# Fitting an antibody to a MarR/EmrR regulator

A proline sits in a loop just beyond a short strand, offering its ring as a small nonpolar perch. This loop, the strand and a nearby helix form most of our site on a MarR/EmrR family transcriptional regulator from Caudoviricetes.

Target sequence: MITITKPVFSDNAKKVLKHLQENQGKDETFKDIAKAVHLTDKATNCIITSSLVRKGYAVRELQPDGGTNFIRLTDEGMKVDPEITVTYTK

Starting antibody Fv: VH: QVQLQQPGADLVRPGVSVKLSCKASGYTFTKGIMNWVKQRPGQGLEWIGMIFVEYDKSRLSQKFKDKATLTVDKSSSTAYMQLSSPTSEDSAVYYCARSTRTNPALDYWGQGTLVTVSA VL: DIVLTQSPASLTVSLGQRATISCRASKSLYKEDENYLEWYQQKPGQPPKLLIYRASNLQSGIPARFSGSGSRTDFTLTINPVEADDVATYYCQQTRSAPLTFGGGTKLEIK

The two are predicted to dock like this:
Amino acid sequence: MITITKPVFSDNAKKVLKHLQENQGKDETFKDIAKAVHLTDKATNCIITSSLVRKGYAVRELQPDGGTNFIRLTDEGMKVDPEITVTYTK
Amino acid sequence: QVQLQQPGADLVRPGVSVKLSCKASGYTFTKGIMNWVKQRPGQGLEWIGMIFVEYDKSRLSQKFKDKATLTVDKSSSTAYMQLSSPTSEDSAVYYCARSTRTNPALDYWGQGTLVTVSA
Amino acid sequence: DIVLTQSPASLTVSLGQRATISCRASKSLYKEDENYLEWYQQKPGQPPKLLIYRASNLQSGIPARFSGSGSRTDFTLTINPVEADDVATYYCQQTRSAPLTFGGGTKLEIK
């Protein structure tokens, strides 16, 4: 029996999540976030979708003019510890 | 629980404008987007437009630009669609349906108002 | 305007079988790493009911025998197994950009 402990968030996902937690209230698109955390637009957008939106930590917010969505943290996203881990038993 | 109430029917003479209502309850009305959808008897669904309630700002399909006007009354949580100069082509069921700024899918629908424009 | 083409226009399946409904878009529905394609069920005399949002997410209260798949321009609604209660017309809708157009519908019948 082997116990394996892994971070829930990759290093880059931690950067994105921490940025959003530290900048609540700002109107930021995925491109704004990418610039702030020094990642590509593509990598940032993928992280937002797979690590945040699909996990219930963030949502994409429509703009009335049809522009690029803002990224908002959910209540769960505001509270989650970026350093959390998950443990598996094999 | 979210509810959208619409009158069941409205009989309209040609050329006399009609204002359809959709009374919302069970959610924060100003955070929602109200959509309007047309369905002629035995036909498919046709999107008319939507109104961002918080901003009182609407988007209309080009087909309905001169036919429909979308408004809201925030104090009564009621959305309205006015049809100008109705013709027999406007005889249909008209639905209101809610979406939100974070999910554009139409998750709750009214029962629809059957508008009949008499010949 | 984005045109959605549903196929088939109607299909007949036996109870317990799989039904597959296609929706093809004239323009990619992919925006900011999501696909903005919704599926609705409508029974006669009733308003449509949301089944699937953003291509593959099951709406709360909808049985797991409904599923959605696909991306960009090609999307599929799958009903497996088909039950008698599933006799209805099914519509796809794109919500990527206004006007938020619907497909022409697919009637499902049970033989």

All structures and outcomes here are a model's predictions, plausible but untested by experiment. Antibody residues carry HC (heavy chain) or LC (light chain) and are numbered sequentially along each chain; unprefixed residues are the target's. Each mutant is made from, and compared with, the best design so far.

## HC Y to K at position 55, R to F at position 101

HC Y55 rests on that proline, P64, while HC R101 pairs with E61 and hydrogen-bonds to L62. What is the net effect of substituting lysine and phenylalanine, respectively?

None is predicted, so neither stays. The lysine only grazes P64, and the phenylalanine loses the salt bridge. It retains E61 packing and the backbone-to-backbone bond with L62, which may cushion the change.

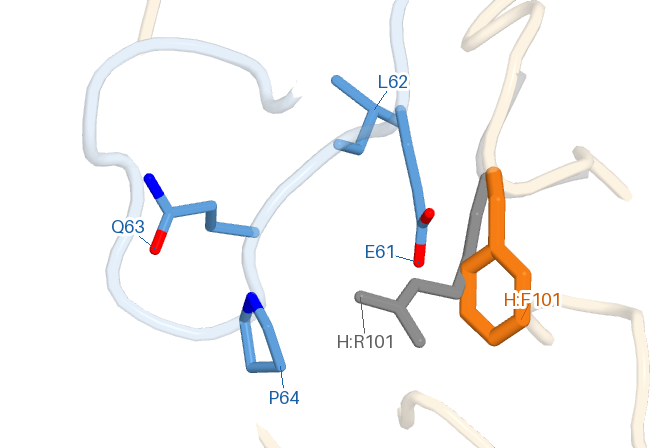
HC R to F at position 101, with the old side chain gray, the new one orange and target E61, L62, Q63 and P64 blue. Only one of the repeated predictions is pictured each time, with dashes for its possible hydrogen bonds; only those that persist from model to model count as bonds in the text.

## LC A to L at position 98

LC A98 has no steady target contact. Which way does binding move with leucine?

Predicted binding stays flat, and alanine remains. Leucine finds no lasting partner either.

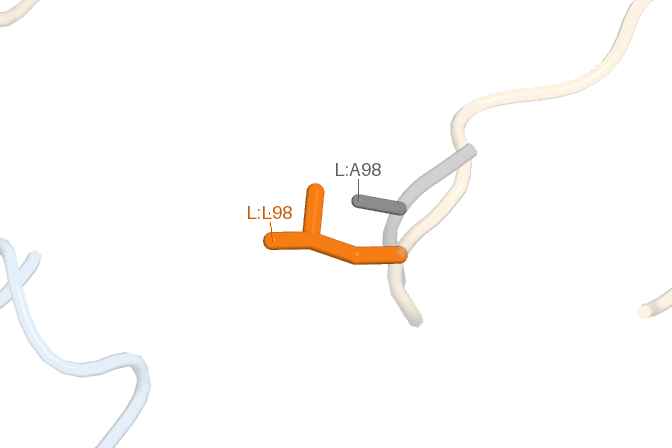
LC A to L at position 98, with no target residue close enough to draw.

## HC F to Y at position 52, LC E to Y at position 32

HC F52 lies against Q63 and P64; LC E32 pairs with R60 and hydrogen-bonds to N69. Is binding impaired by two tyrosines?

Yes, the model predicts so, and both are dropped. No reliable pose emerges. Losing the acid beside R60 is a plausible cause, but neither mutation is isolated.

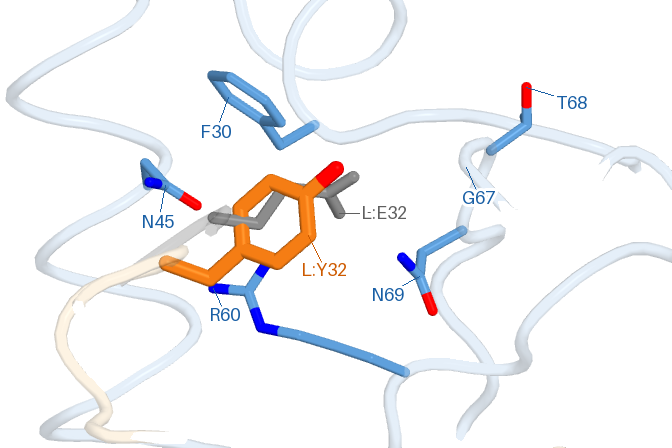
LC E to Y at position 32, near F30, R60 and N69.

## HC I to F at position 33, LC K to S at position 31

HC I33 brushes L62, and LC K31 skims G66, G67 and N69. Do phenylalanine and serine in their places damage binding?

They do; predicted binding suffers, and both are discarded. The model cannot place this mutant confidently, leaving the cause unclear.

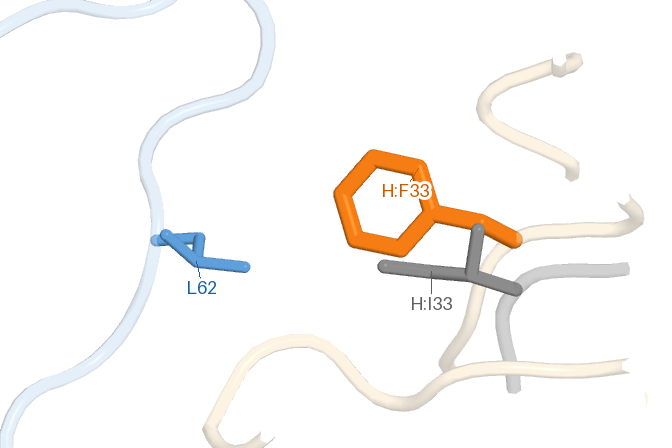
HC I to F at position 33, beside L62.

## LC D to N at position 33

LC D33 touches and hydrogen-bonds to T49 on the helix. Does the asparagine mutant gain or lose affinity?

Neither; computed affinity is unchanged, and aspartate stays. Asparagine keeps the packing without the bond, suggesting that both bond and charge are dispensable.

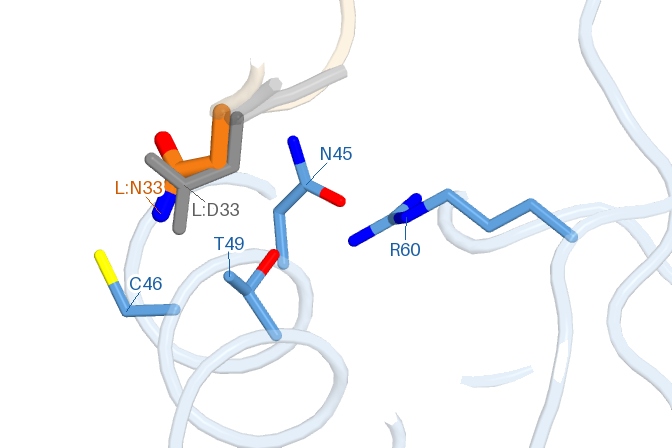
LC D to N at position 33, near N45, C46 and T49.

## HC R to F at position 59

HC R59 hydrogen-bonds to the P64 backbone. What is the net effect of phenylalanine?

No net change is predicted, so arginine remains. The ring lies against P64 and D65, and LC K31 gains bonds to G66 and G67, perhaps offsetting lost hydrogen bonds.

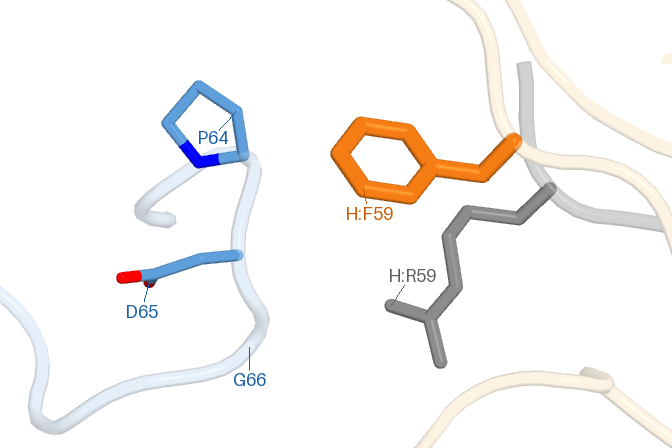
HC R to F at position 59, by P64, D65 and G66.

## HC T to W at position 102

HC T102 sits against V59 and E61. Where does tryptophan take binding?

Nowhere, in the model, and threonine stays. The larger side chain contacts only V59, so its bulk seems to add little.

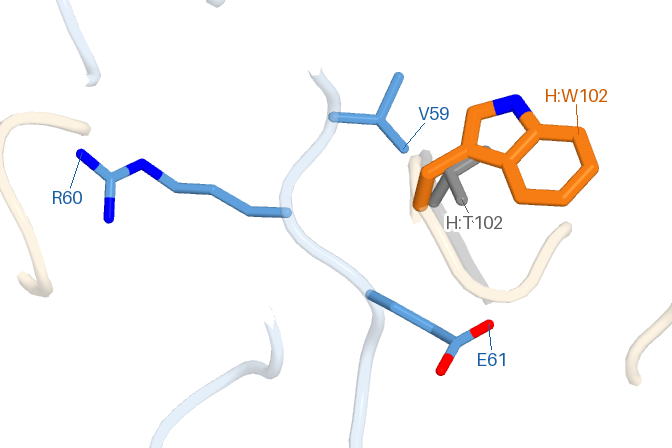
HC T to W at position 102, alongside V59, R60 and E61.

## HC G to D at position 32

HC G32 makes no consistent target contact. Is binding impaired by aspartate?

No, predicted binding is preserved, and glycine is retained. Aspartate also stays clear of the target, probably explaining the tolerance.

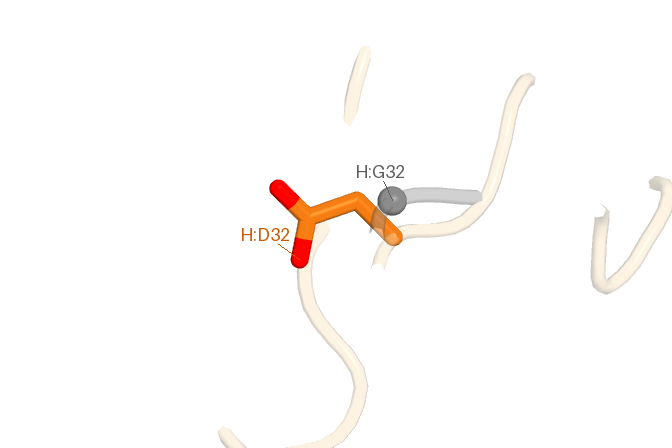
HC G to D at position 32, with no target residue in range.

## HC R to K at position 101, LC E to D at position 32

HC R101 and LC E32 form salt bridges with E61 and R60, respectively. Do shorter side chains with the same charges damage binding?

They don't; predicted binding improves, and both carry forward. Lysine keeps the E61 bridge, while aspartate touches R60 and bonds to N69. The pair makes fewer contacts than before, so contacts alone do not explain the gain.

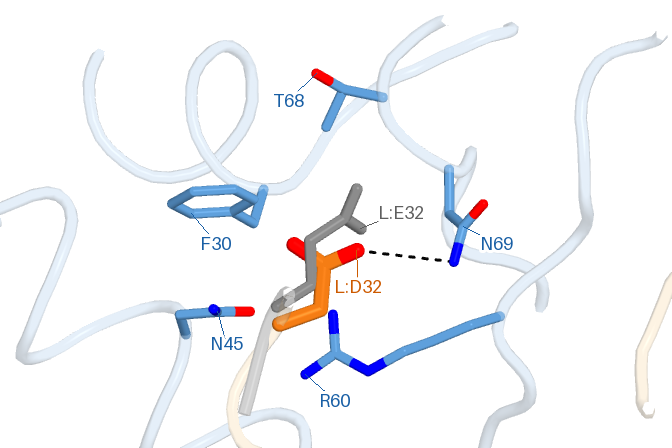
LC E to D at position 32, among F30, N45, R60 and N69.

## HC F to R at position 52, LC D to K at position 32

HC F52 now covers L62, Q63 and P64, while LC D32 meets R60 and N69. With two positive side chains instead, does affinity rise or fall?

Predicted affinity falls sharply, and both are rejected. There is no trustworthy pose, but lysine may repel R60, and arginine may sacrifice aromatic packing.

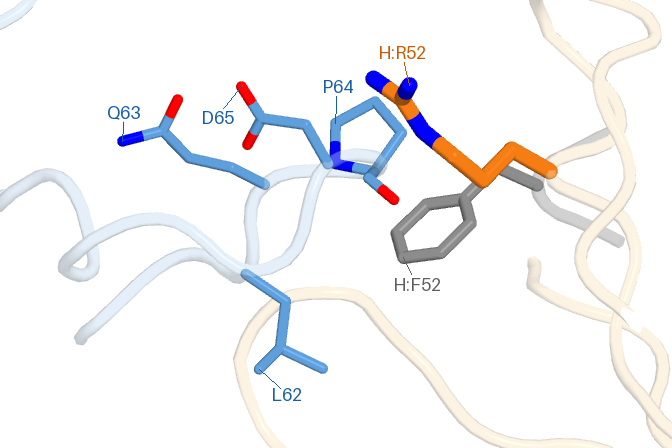
HC F to R at position 52, overlaid on the earlier pose near L62, Q63 and P64.

## HC R to Y at position 59

HC R59 now only grazes P64, D65 and G66. What is the net effect of tyrosine?

A predicted gain in binding, so it is kept. The ring settles against D65, while LC K31 and LC A98 gain bonds to the loop's backbone. The loop may be better seated between the chains.

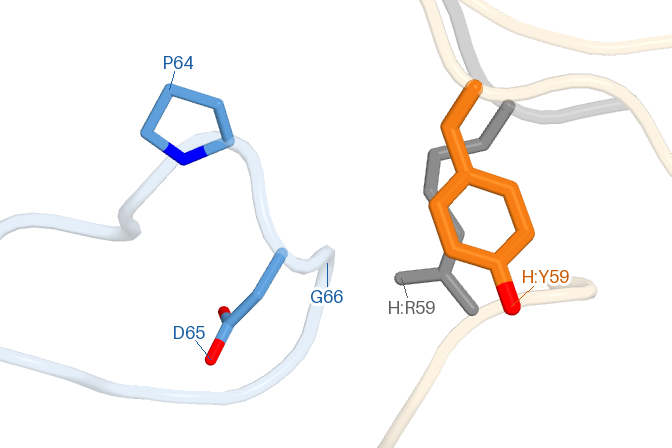
HC R to Y at position 59, beside P64, D65 and G66.

## HC K to R at position 101

HC K101 engages E61 and the L62 backbone. Which way does binding move when arginine returns?

It stays level in the model, so lysine remains. Arginine adds bonds to L62 and Q63, but packing is lost elsewhere. This hints that LC D32 drove the earlier paired gain.

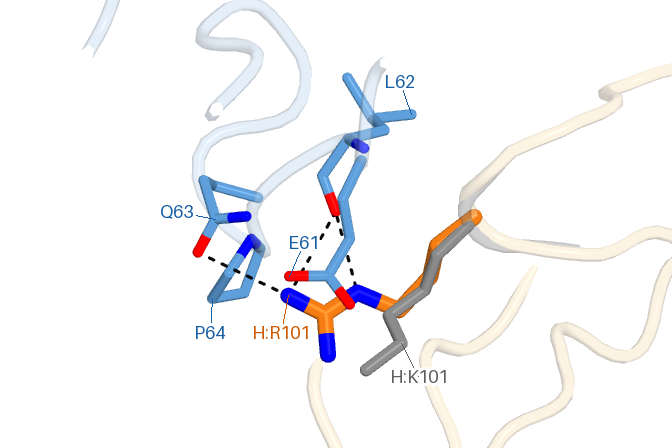
HC K to R at position 101, near E61, L62 and Q63.

## LC D to Q at position 32

LC D32 contacts F30, R60 and N69. Is binding impaired by glutamine?

Yes, severely in the prediction, so aspartate stays. Glutamine touches all three, plus N45 and T49, although LC D33 loses its T49 bond. Negative charge near R60 probably matters more than extra contacts.

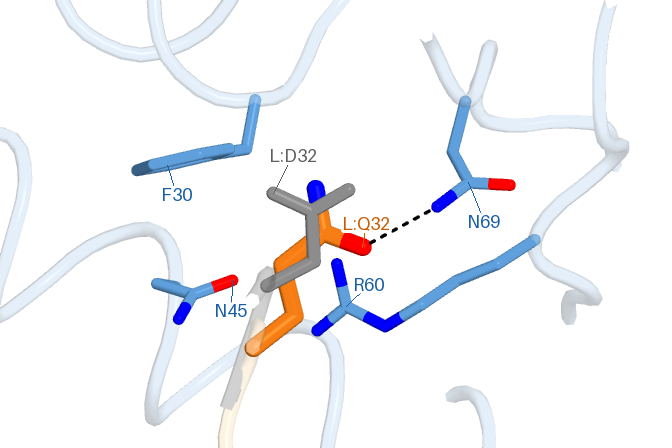
LC D to Q at position 32, among F30, N45, R60 and N69.

## HC M to T at position 50, Y to M at position 59

HC M50 brushes G66, and HC Y59 leans on D65. Do threonine and methionine, respectively, damage binding?

They don't; modelled binding is stable, and neither is adopted. Threonine makes no steady contact, while methionine meets G66. A salt bridge gained at R60 may balance one lost at E61.

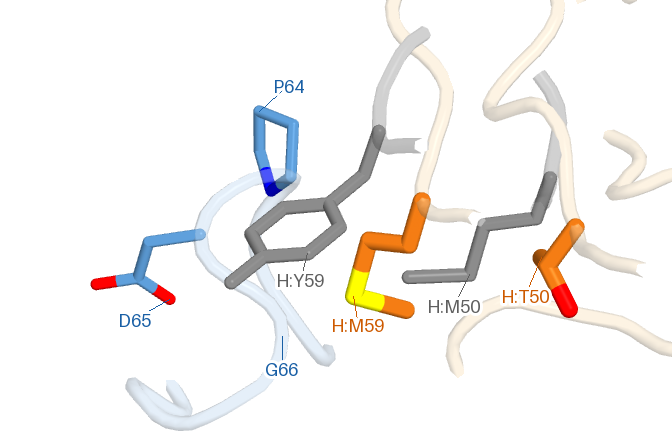
HC M to T at position 50 and Y to M at position 59, near P64, D65 and G66.

## HC K to R at position 101, LC A to L at position 98

HC K101 holds E61 and L62, while LC A98 now shares a backbone bond with G66. With arginine and leucine together, is affinity gained or lost?

It is gained, the model predicts, and both carry forward. Arginine adds bonds to L62 and Q63. Leucine scarcely reaches G66, but HC Y59 now bonds to the backbone from P64 to G66. Each mutation was neutral alone, leucine in an earlier design, so the benefit seems to depend on context.

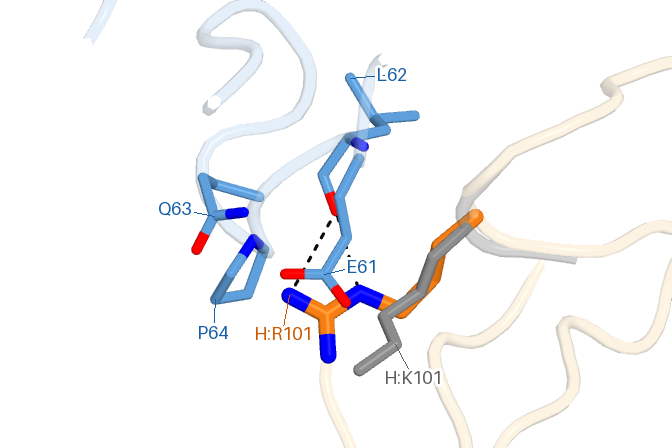
HC K to R at position 101, beside E61, L62, Q63 and P64.

## HC Y to W at position 55, LC D to L at position 33

HC Y55 rests on P64; LC D33 touches T49 and bonds to R54 through its own backbone. What is the net effect of tryptophan and leucine?

A net gain in predicted binding, and both are kept. Tryptophan stays on P64, while leucine spreads across N45, C46 and T49, retaining the R54 bond. Broader nonpolar packing at either position could be responsible.

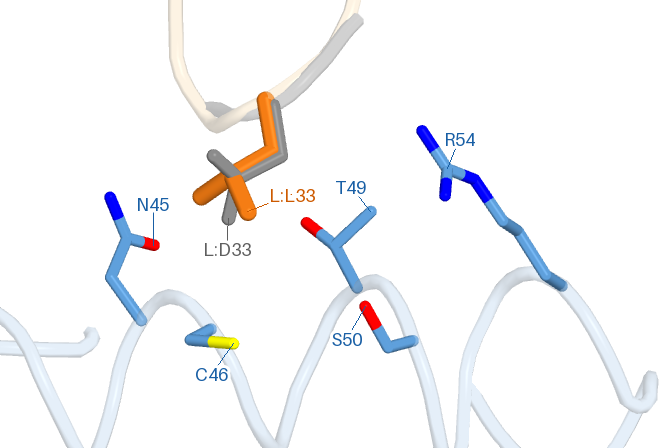
LC D to L at position 33, by N45, C46, T49 and R54.

## HC Y to R at position 59, LC D to E at position 32

HC Y59 bonds to the P64 and D65 backbones; LC D32 pairs with R60 and bonds to N45. Which way does binding move when both revert?

Downward, by prediction, so neither reversion stays. Arginine touches D65 without those bonds, and glutamate keeps R60 but trades N45 for N69. Either change could account for the loss.

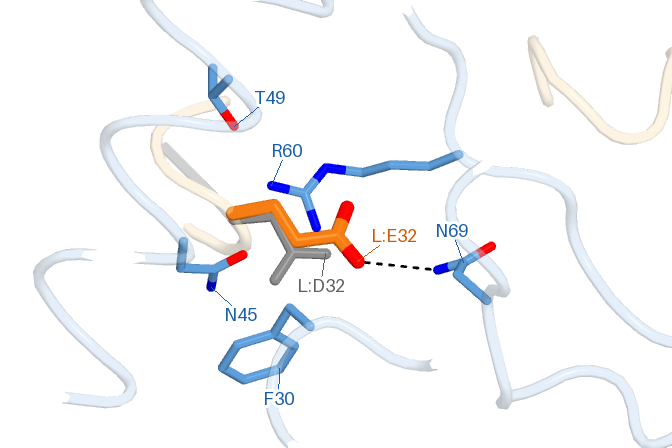
LC D to E at position 32, near N45, T49, R60 and N69.

## What the target asks of a binder

The best design overall carries HC W55, HC Y59, LC D32, LC L33 and LC L98, with HC R101 restored. It is predicted to bind far better than the start, through a confidently modelled interface.

Final sequence: VH: QVQLQQPGADLVRPGVSVKLSCKASGYTFTKGIMNWVKQRPGQGLEWIGMIFVEWDKSYLSQKFKDKATLTVDKSSSTAYMQLSSPTSEDSAVYYCARSTRTNPALDYWGQGTLVTVSA VL: DIVLTQSPASLTVSLGQRATISCRASKSLYKDLENYLEWYQQKPGQPPKLLIYRASNLQSGIPARFSGSGSRTDFTLTINPVEADDVATYYCQQTRSLPLTFGGGTKLEIK

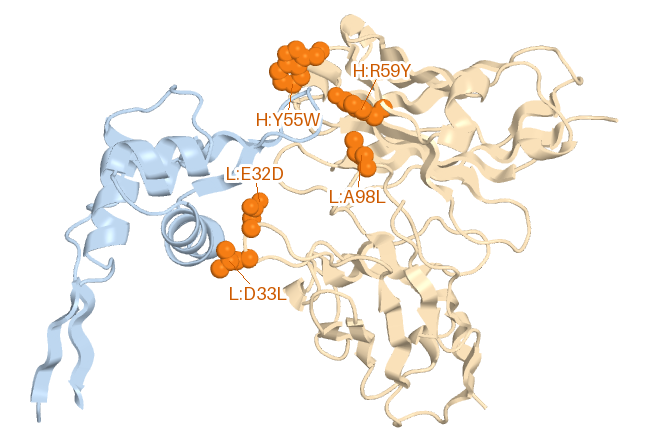
The final complex, with the target pale blue, the antibody pale orange and side chains that differ from the start as orange spheres.

The predictions favor a short acid at LC 32 facing R60, and aromatics around the proline loop: HC F52 and HC W55 on P64, with HC Y59 bonding to the backbone. Along the strand, HC R101 or HC K101 pairs with E61, though the backbone bond to L62 is the more constant feature. At the helix, they favor a design with nonpolar LC L33 against C46 and T49, and acidic LC E34 paired with R54.

Extra bulk at HC 102 brings no predicted benefit. The clearest thing to avoid is removing the acid at LC 32, since every mutant that does so, alone or with another mutation, is predicted to bind worse.